# Mutating a minibinder against dinitrogenase iron-molybdenum cofactor protein

Target, dinitrogenase iron-molybdenum cofactor protein: MVRIAFASEESRGLDSRVSSHFGRCRYYIFVDVEDGEVKKVEVKENPYFDSHIPGAVPQFIAGEGADVIIAGSMGPRAVDWFMRLGVKPVVGVTGRIRDILNDYLSGRLEVTEPRGYRRRPEGFWY

Starting minibinder: PAYPFTVTIEYRDRGRPRRYTIPLGPSMLDPARRRRFVRRLPDALLAILDLSPDEIDRVTVRENAQ

In silico complex, binder last:
Amino acid sequence: MVRIAFASEESRGLDSRVSSHFGRCRYYIFVDVEDGEVKKVEVKENPYFDSHIPGAVPQFIAGEGADVIIAGSMGPRAVDWFMRLGVKPVVGVTGRIRDILNDYLSGRLEVTEPRGYRRRPEGFWY
Amino acid sequence: PAYPFTVTIEYRDRGRPRRYTIPLGPSMLDPARRRRFVRRLPDALLAILDLSPDEIDRVTVRENAQ
Repeated sequence: MVRIAFASEESRGLDSRVSSHFGRCRYYIFVDVEDGEVKKVEVKENPYFDSHIPGAVPQFIAGEGADVIIAGSMGPRAVDWFMRLGVKPVVGVTGRIRDILNDYLSGRLEVTEPRGYRRRPEGFWY
Repeated sequence: PAYPFTVTIEYRDRGRPRRYTIPLGPSMLDPARRRRFVRRLPDALLAILDLSPDEIDRVTVRENAQ
């Protein structure tokens, strides 16, 4: 079982388009997949649209049990949060969630793994 | 319930107490998924906010009754 989160401005399930921004979107579409089959589709409002809490959206997505987050873009701090919370970020996609999901499951989706922000506070980080 | 568990993390940031509460969705009924999240959350905070381990005061998991 894999749980995939899609950022979206729409609440139309798999017919929704993916949002260009992972965190300034109204909805997340959660899709549970097992053995290449969709088992569940959930639409949830973004509870942190206006939040200033550090990592609020990544923590929400991880708390929902997502294994993957798919959006048009996200910044390096968001990537760092997702990676450390065990959520694989996928960016650079556009279009309807149904089409993106089918490409992802068939291995046809060109996955762009964004670079996370790496802080070197005292120079001993790599 | 829509969120069967709640995780609260309490920590200090430069001496200031902070408290986050994160609701966990139904996929976290799986104990292995829940344990991984509870382990990863303080590690993420330490690394991203540049905190030391002694600045994490408590991580609490509560089962929601409703």

Every structure and effect described here was predicted by computer, and none was measured.

## The second strand and the N-terminal loop

The first variant, P23H in the binder's second strand, ranked far worse than the starting design. Proline had only grazed target Tyr48 and Gly63, but with histidine the binder shifted. Its Tyr20 left target Ile53 and hydrogen-bonded to Gln59, while its Leu24 and Met28 came off target Gly63. Proline may have helped position these neighbours by restricting the backbone.

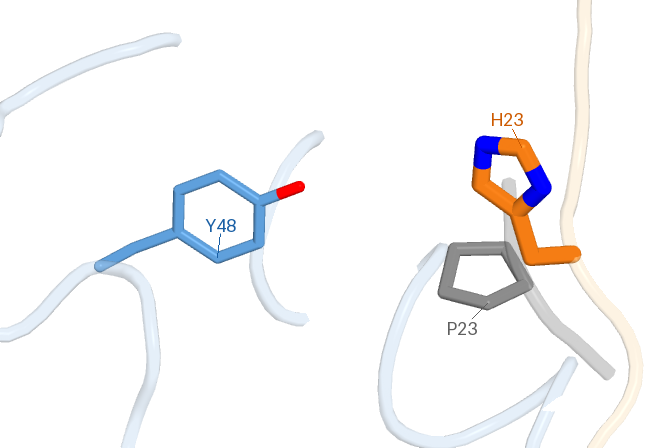
P23H beside target Tyr48, with the old side chain in gray, the new one in orange and target residues in blue. The close-ups each come from a single predicted structure, whose polar contacts are dashed; the text counts only contacts that most of the models share.

A2V, in the binder's N-terminal loop, was predicted to be harmless but brought no gain and was not kept. Both side chains merely brushed target Lys44, suggesting that the larger valine had little to pack against.

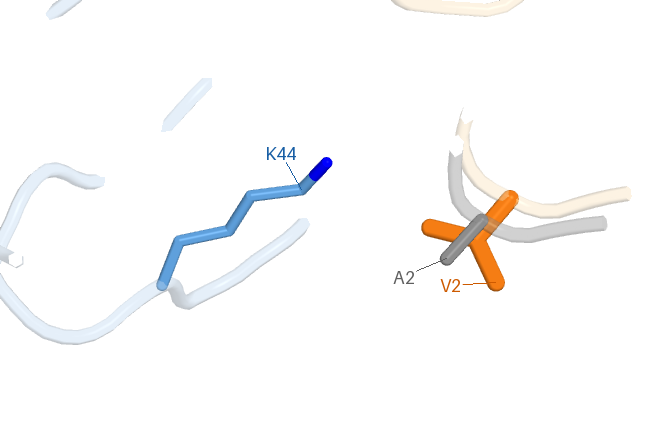
A2V near target Lys44.

Next door, Y3F caused a large predicted loss. Binder Tyr3 had hydrogen-bonded to target Glu64, and the phenylalanine variant could not be placed reliably on the target. The two residues differ only by a hydroxyl, so the ring's polar tip appeared to matter.

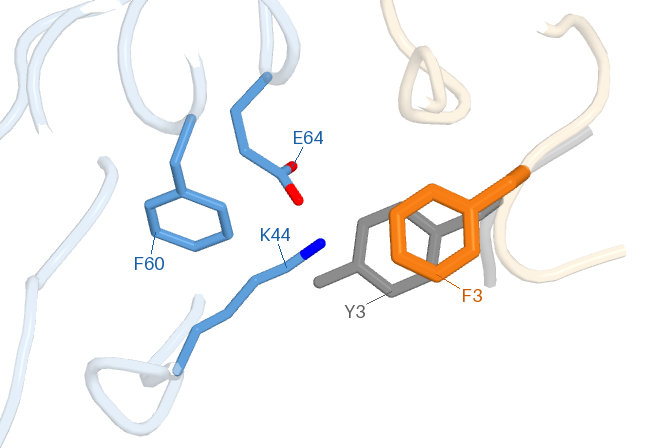
Y3F with target Lys44, Phe60 and Glu64.

Predicted affinity fell sharply with L24H in the second strand. Binder Leu24 had rested against target Gly63, and histidine left no dependable model of the complex. Glycine lets a partner come very close, and a rigid, polar ring may have fitted that space poorly.

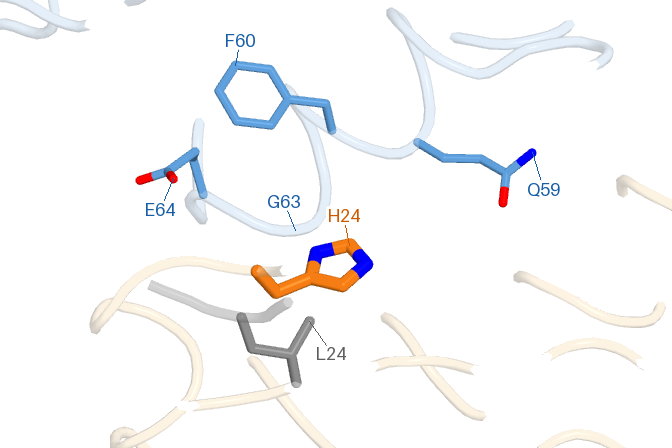
L24H with target Gln59, Phe60, Gly63 and Glu64.

## The helix and the loops

A44D, in the binder's helix, was predicted to be very harmful. Alanine had nestled against target Trp81 and Leu85, whereas the aspartate variant found no convincing position. A likely reason was the cost of stripping water from a carboxylate against two hydrophobic side chains.

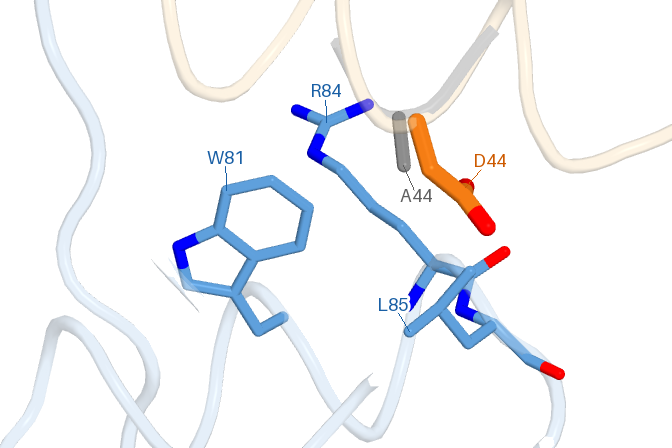
A44D laid onto the earlier design's pose, with target Trp81, Arg84 and Leu85.

Pairing Y3H in the N-terminal loop with F37N in the helix ranked far worse. Binder Tyr3 had bonded to target Glu64, and binder Phe37 had covered target Ala62 and Gly63. With shorter, more polar side chains at both sites, the binding mode became uncertain. Either mutation could have been responsible.

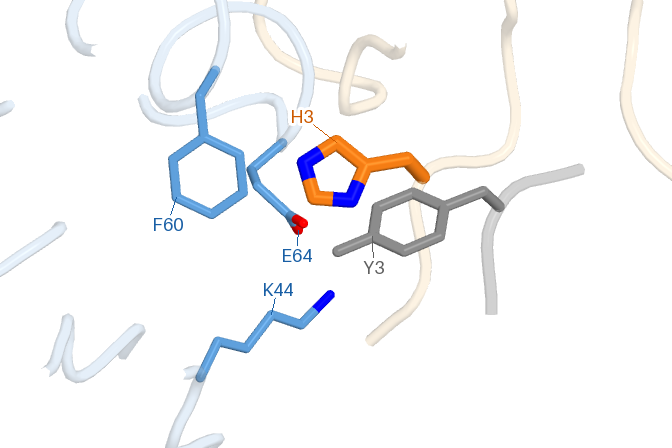
Y3H overlaid on the earlier design's pose, with target Lys44, Phe60 and Glu64.

L24A in the second strand and S27A in the following loop together gave a predicted gain, and both were carried forward in the best design so far. Binder Ala24 still lay against target Gly63, while binder Ala27 gave up serine's hydrogen bond to the target Glu64 backbone.

The binder's N-terminus also adjusted. The backbone of its Ala2 bonded to target Lys44, and its Tyr3 traded the bond with target Glu64 for packing against Lys44 and Phe60, so that particular bond was apparently dispensable. Smaller side chains may have let the binder settle differently, but neither mutation could be credited alone.

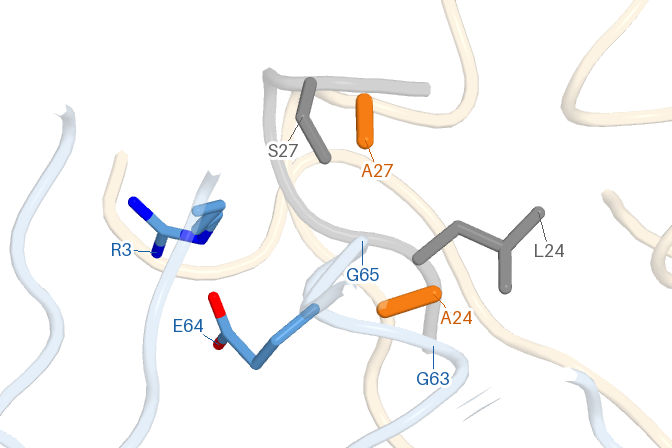
L24A and S27A with target Arg3, Gly63, Glu64 and Gly65.

Adding A47I in the helix made predicted affinity fall steeply. Both residues leaned on target Arg84, and the only other change was that binder Arg40 gained contact with target Gly86. The contacts did not explain the loss, although β-branched isoleucine generally suits a helix less well than alanine.

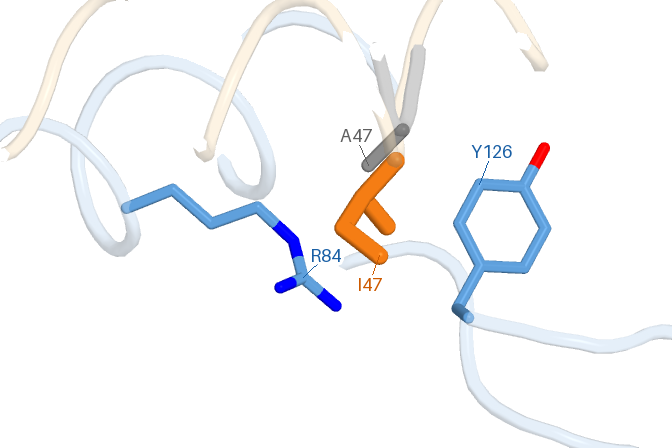
A47I with target Arg84 and Tyr126.

A27R, in the loop after the second strand, produced a large predicted gain and became the best design so far. Alanine had hardly reached target Glu64 and Gly65. Arginine formed a salt bridge with target Asp67, hydrogen-bonded to the backbones of target Met1 and Gly65, and lay against target Arg3 and Gly65. Binder Tyr3 also recovered its bond to target Glu64. Arginine's length probably brought its positive, hydrogen-donating tip within reach of both the carboxylate and the backbone carbonyls.

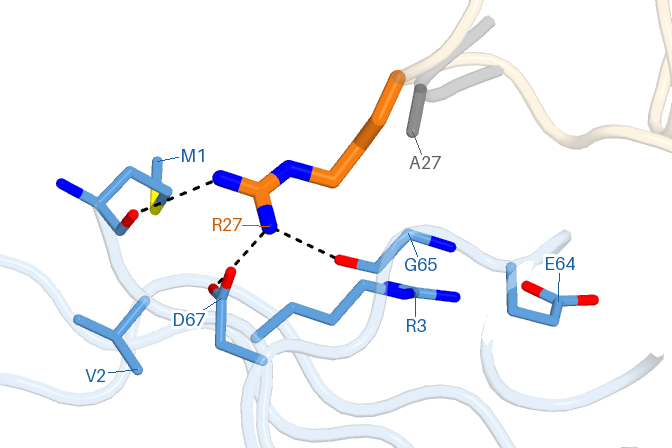
A27R with target Met1, Arg3, Gly65 and Asp67.

Y11H in the first strand, combined with R40Y in the helix, ranked far worse than this new design. Binder Tyr11 had only skimmed target Pro54, while binder Arg40 had packed against target Leu85. The variant yielded no trustworthy complex. Tyrosine may have been too rigid to replace the flexible arginine, or histidine may have disturbed the strand.

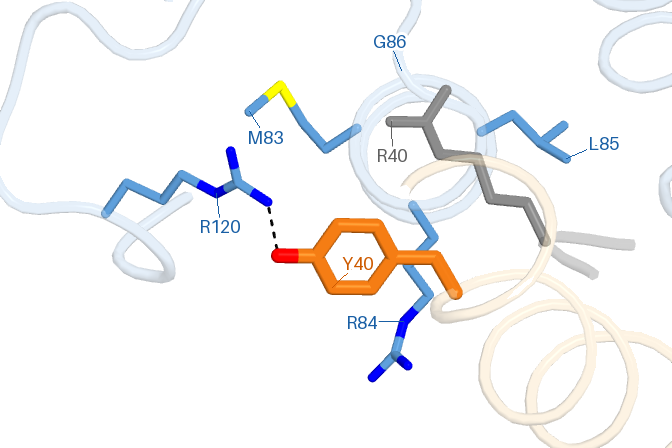
R40Y with target Arg84, Leu85 and Gly86.

Two helix mutations, F37L and D43Y, brought another large predicted loss. Binder Phe37 had covered target Ala62 and Gly63, binder Asp43 had no lasting target contact, and the variant could not be docked with confidence. Both variants that replaced Phe37 fared badly, suggesting that a flat ring suited these small target residues, but each carried a second mutation.

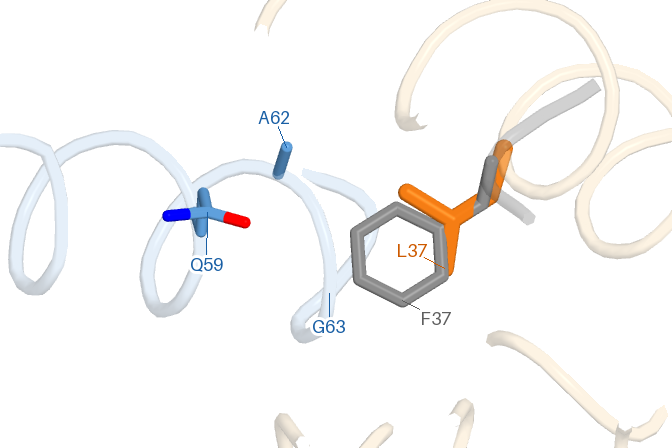
F37L with target Gln59, Ala62 and Gly63.

## The strands and the adjoining loop

With D13H in the first strand and Y20H in the second, predicted affinity was about unchanged, and the pair was not kept. Binder position 13 made no stable target contact either way. Like tyrosine, binder His20 packed against target Ile53 and Gln59 and hydrogen-bonded to the latter. It added a bond to target Tyr48 while the backbone of binder Thr21 lost its own, an exchange that may have roughly cancelled out.

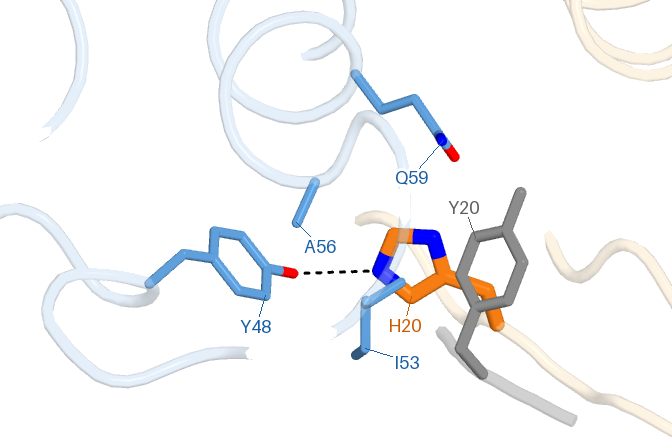
Y20H with target Tyr48, Ile53, Ala56 and Gln59.

R27S restored the loop's original residue and ranked far worse. Serine kept a hydrogen bond to the target Gly65 backbone but lost the contacts with target Met1, Arg3 and Asp67. Binder Tyr3 also let go of target Glu64. This supported the inference that position 27 benefited from reach and charge, which a short hydroxyl side chain could not supply.

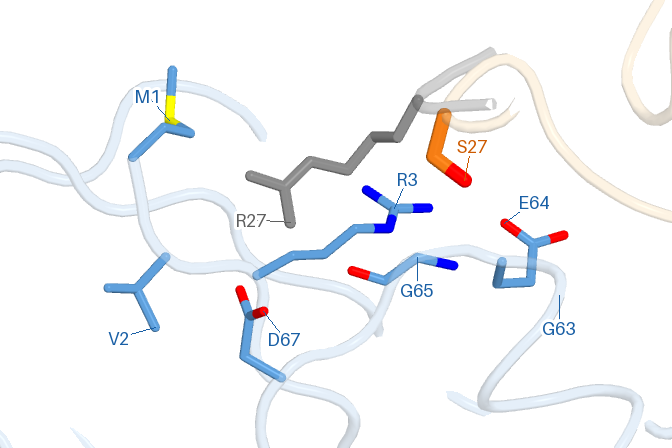
R27S with target Met1, Arg3, Gly65 and Asp67.

## Around target Gln59 and Trp81

The helix mutation L45F was predicted to be harmful. Phenylalanine retained leucine's contact with target Trp81 and reached target Gln59 as well. However, hydrogen bonds from binder Tyr20 to target Gln59 and from binder Thr21 to target Tyr48 disappeared. The larger ring may have crowded this region enough to loosen the second strand's hold.

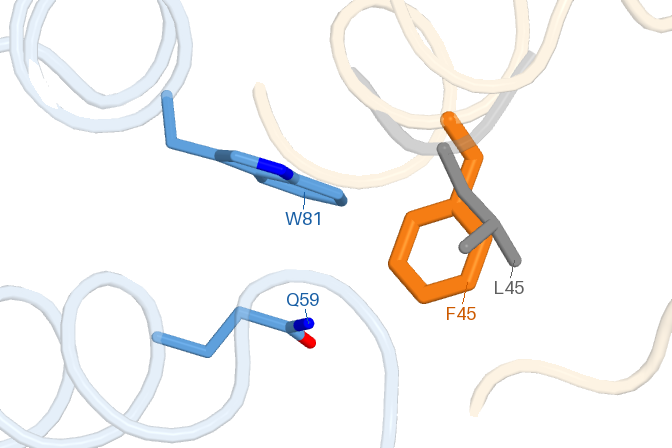
L45F with target Gln59 and Trp81.

Predicted affinity dropped heavily when R40I and A44E were made together in the helix. Binder Arg40 had touched target Leu85, and binder Ala44 had sat among target Trp81, Arg84 and Leu85. No reliable arrangement remained afterwards. As with A44D, an acid at position 44 seemed a poor match despite the nearby target arginine, though R40I may have contributed.

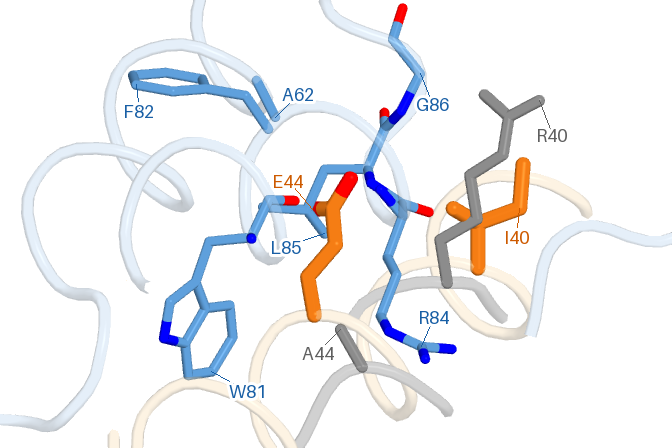
R40I and A44E laid onto the earlier design's pose, with target Trp81, Arg84, Leu85 and Gly86.

I9H, in the first strand, ranked far worse than the best design so far. Isoleucine had scarcely met target Gln59, whereas histidine hydrogen-bonded to it. Meanwhile, binder Tyr20 lost both its bond and its packing with that glutamine, and binder Thr21 lost its backbone bond to target Tyr48. Histidine may have competed with Tyr20 for the same partner, at a cost that new packing elsewhere did not repay.

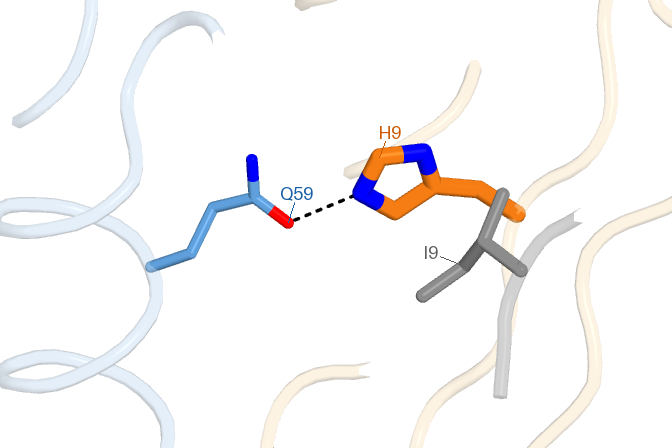
I9H beside target Gln59.

## The whole interface

The best design overall carried L24A and S27R, the latter reached by way of alanine, and ranked far better than the start.

Final minibinder: PAYPFTVTIEYRDRGRPRRYTIPAGPRMLDPARRRRFVRRLPDALLAILDLSPDEIDRVTVRENAQ

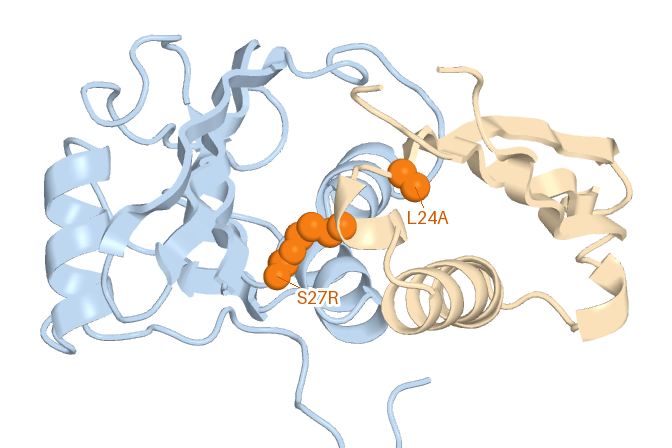
The final complex, with the target in pale blue, the binder in pale orange and the side chains changed by L24A and S27R as orange spheres.

The predictions most clearly favored arginine at binder position 27, where it reached target Asp67 and the backbones of Met1 and Gly65. Around target Gly63, they favored a close approach, with a backbone hydrogen bond from binder Gly25 and hydrophobic cover from binder Met28 and Phe37. Alanine was sufficient at binder position 24.

Polar rings suited two binder sites: tyrosine at position 3, facing target Lys44, Phe60 and Glu64, and tyrosine or apparently histidine at position 20, facing target Ile53 and Gln59. Against target Trp81, Arg84 and Leu85, the favored helix face was nonpolar, with small Ala44 and Ala47 beside aliphatic Leu45 and Ile48.

In the binder, the predictions argued against acids at position 44, phenylalanine at 3 or 45, isoleucine at 47, and histidine at 9, 23 or 24. They also favored preserving the hydrogen bonds from the second strand to target Gln59 and Tyr48 over adding a new Gln59 contact at their expense.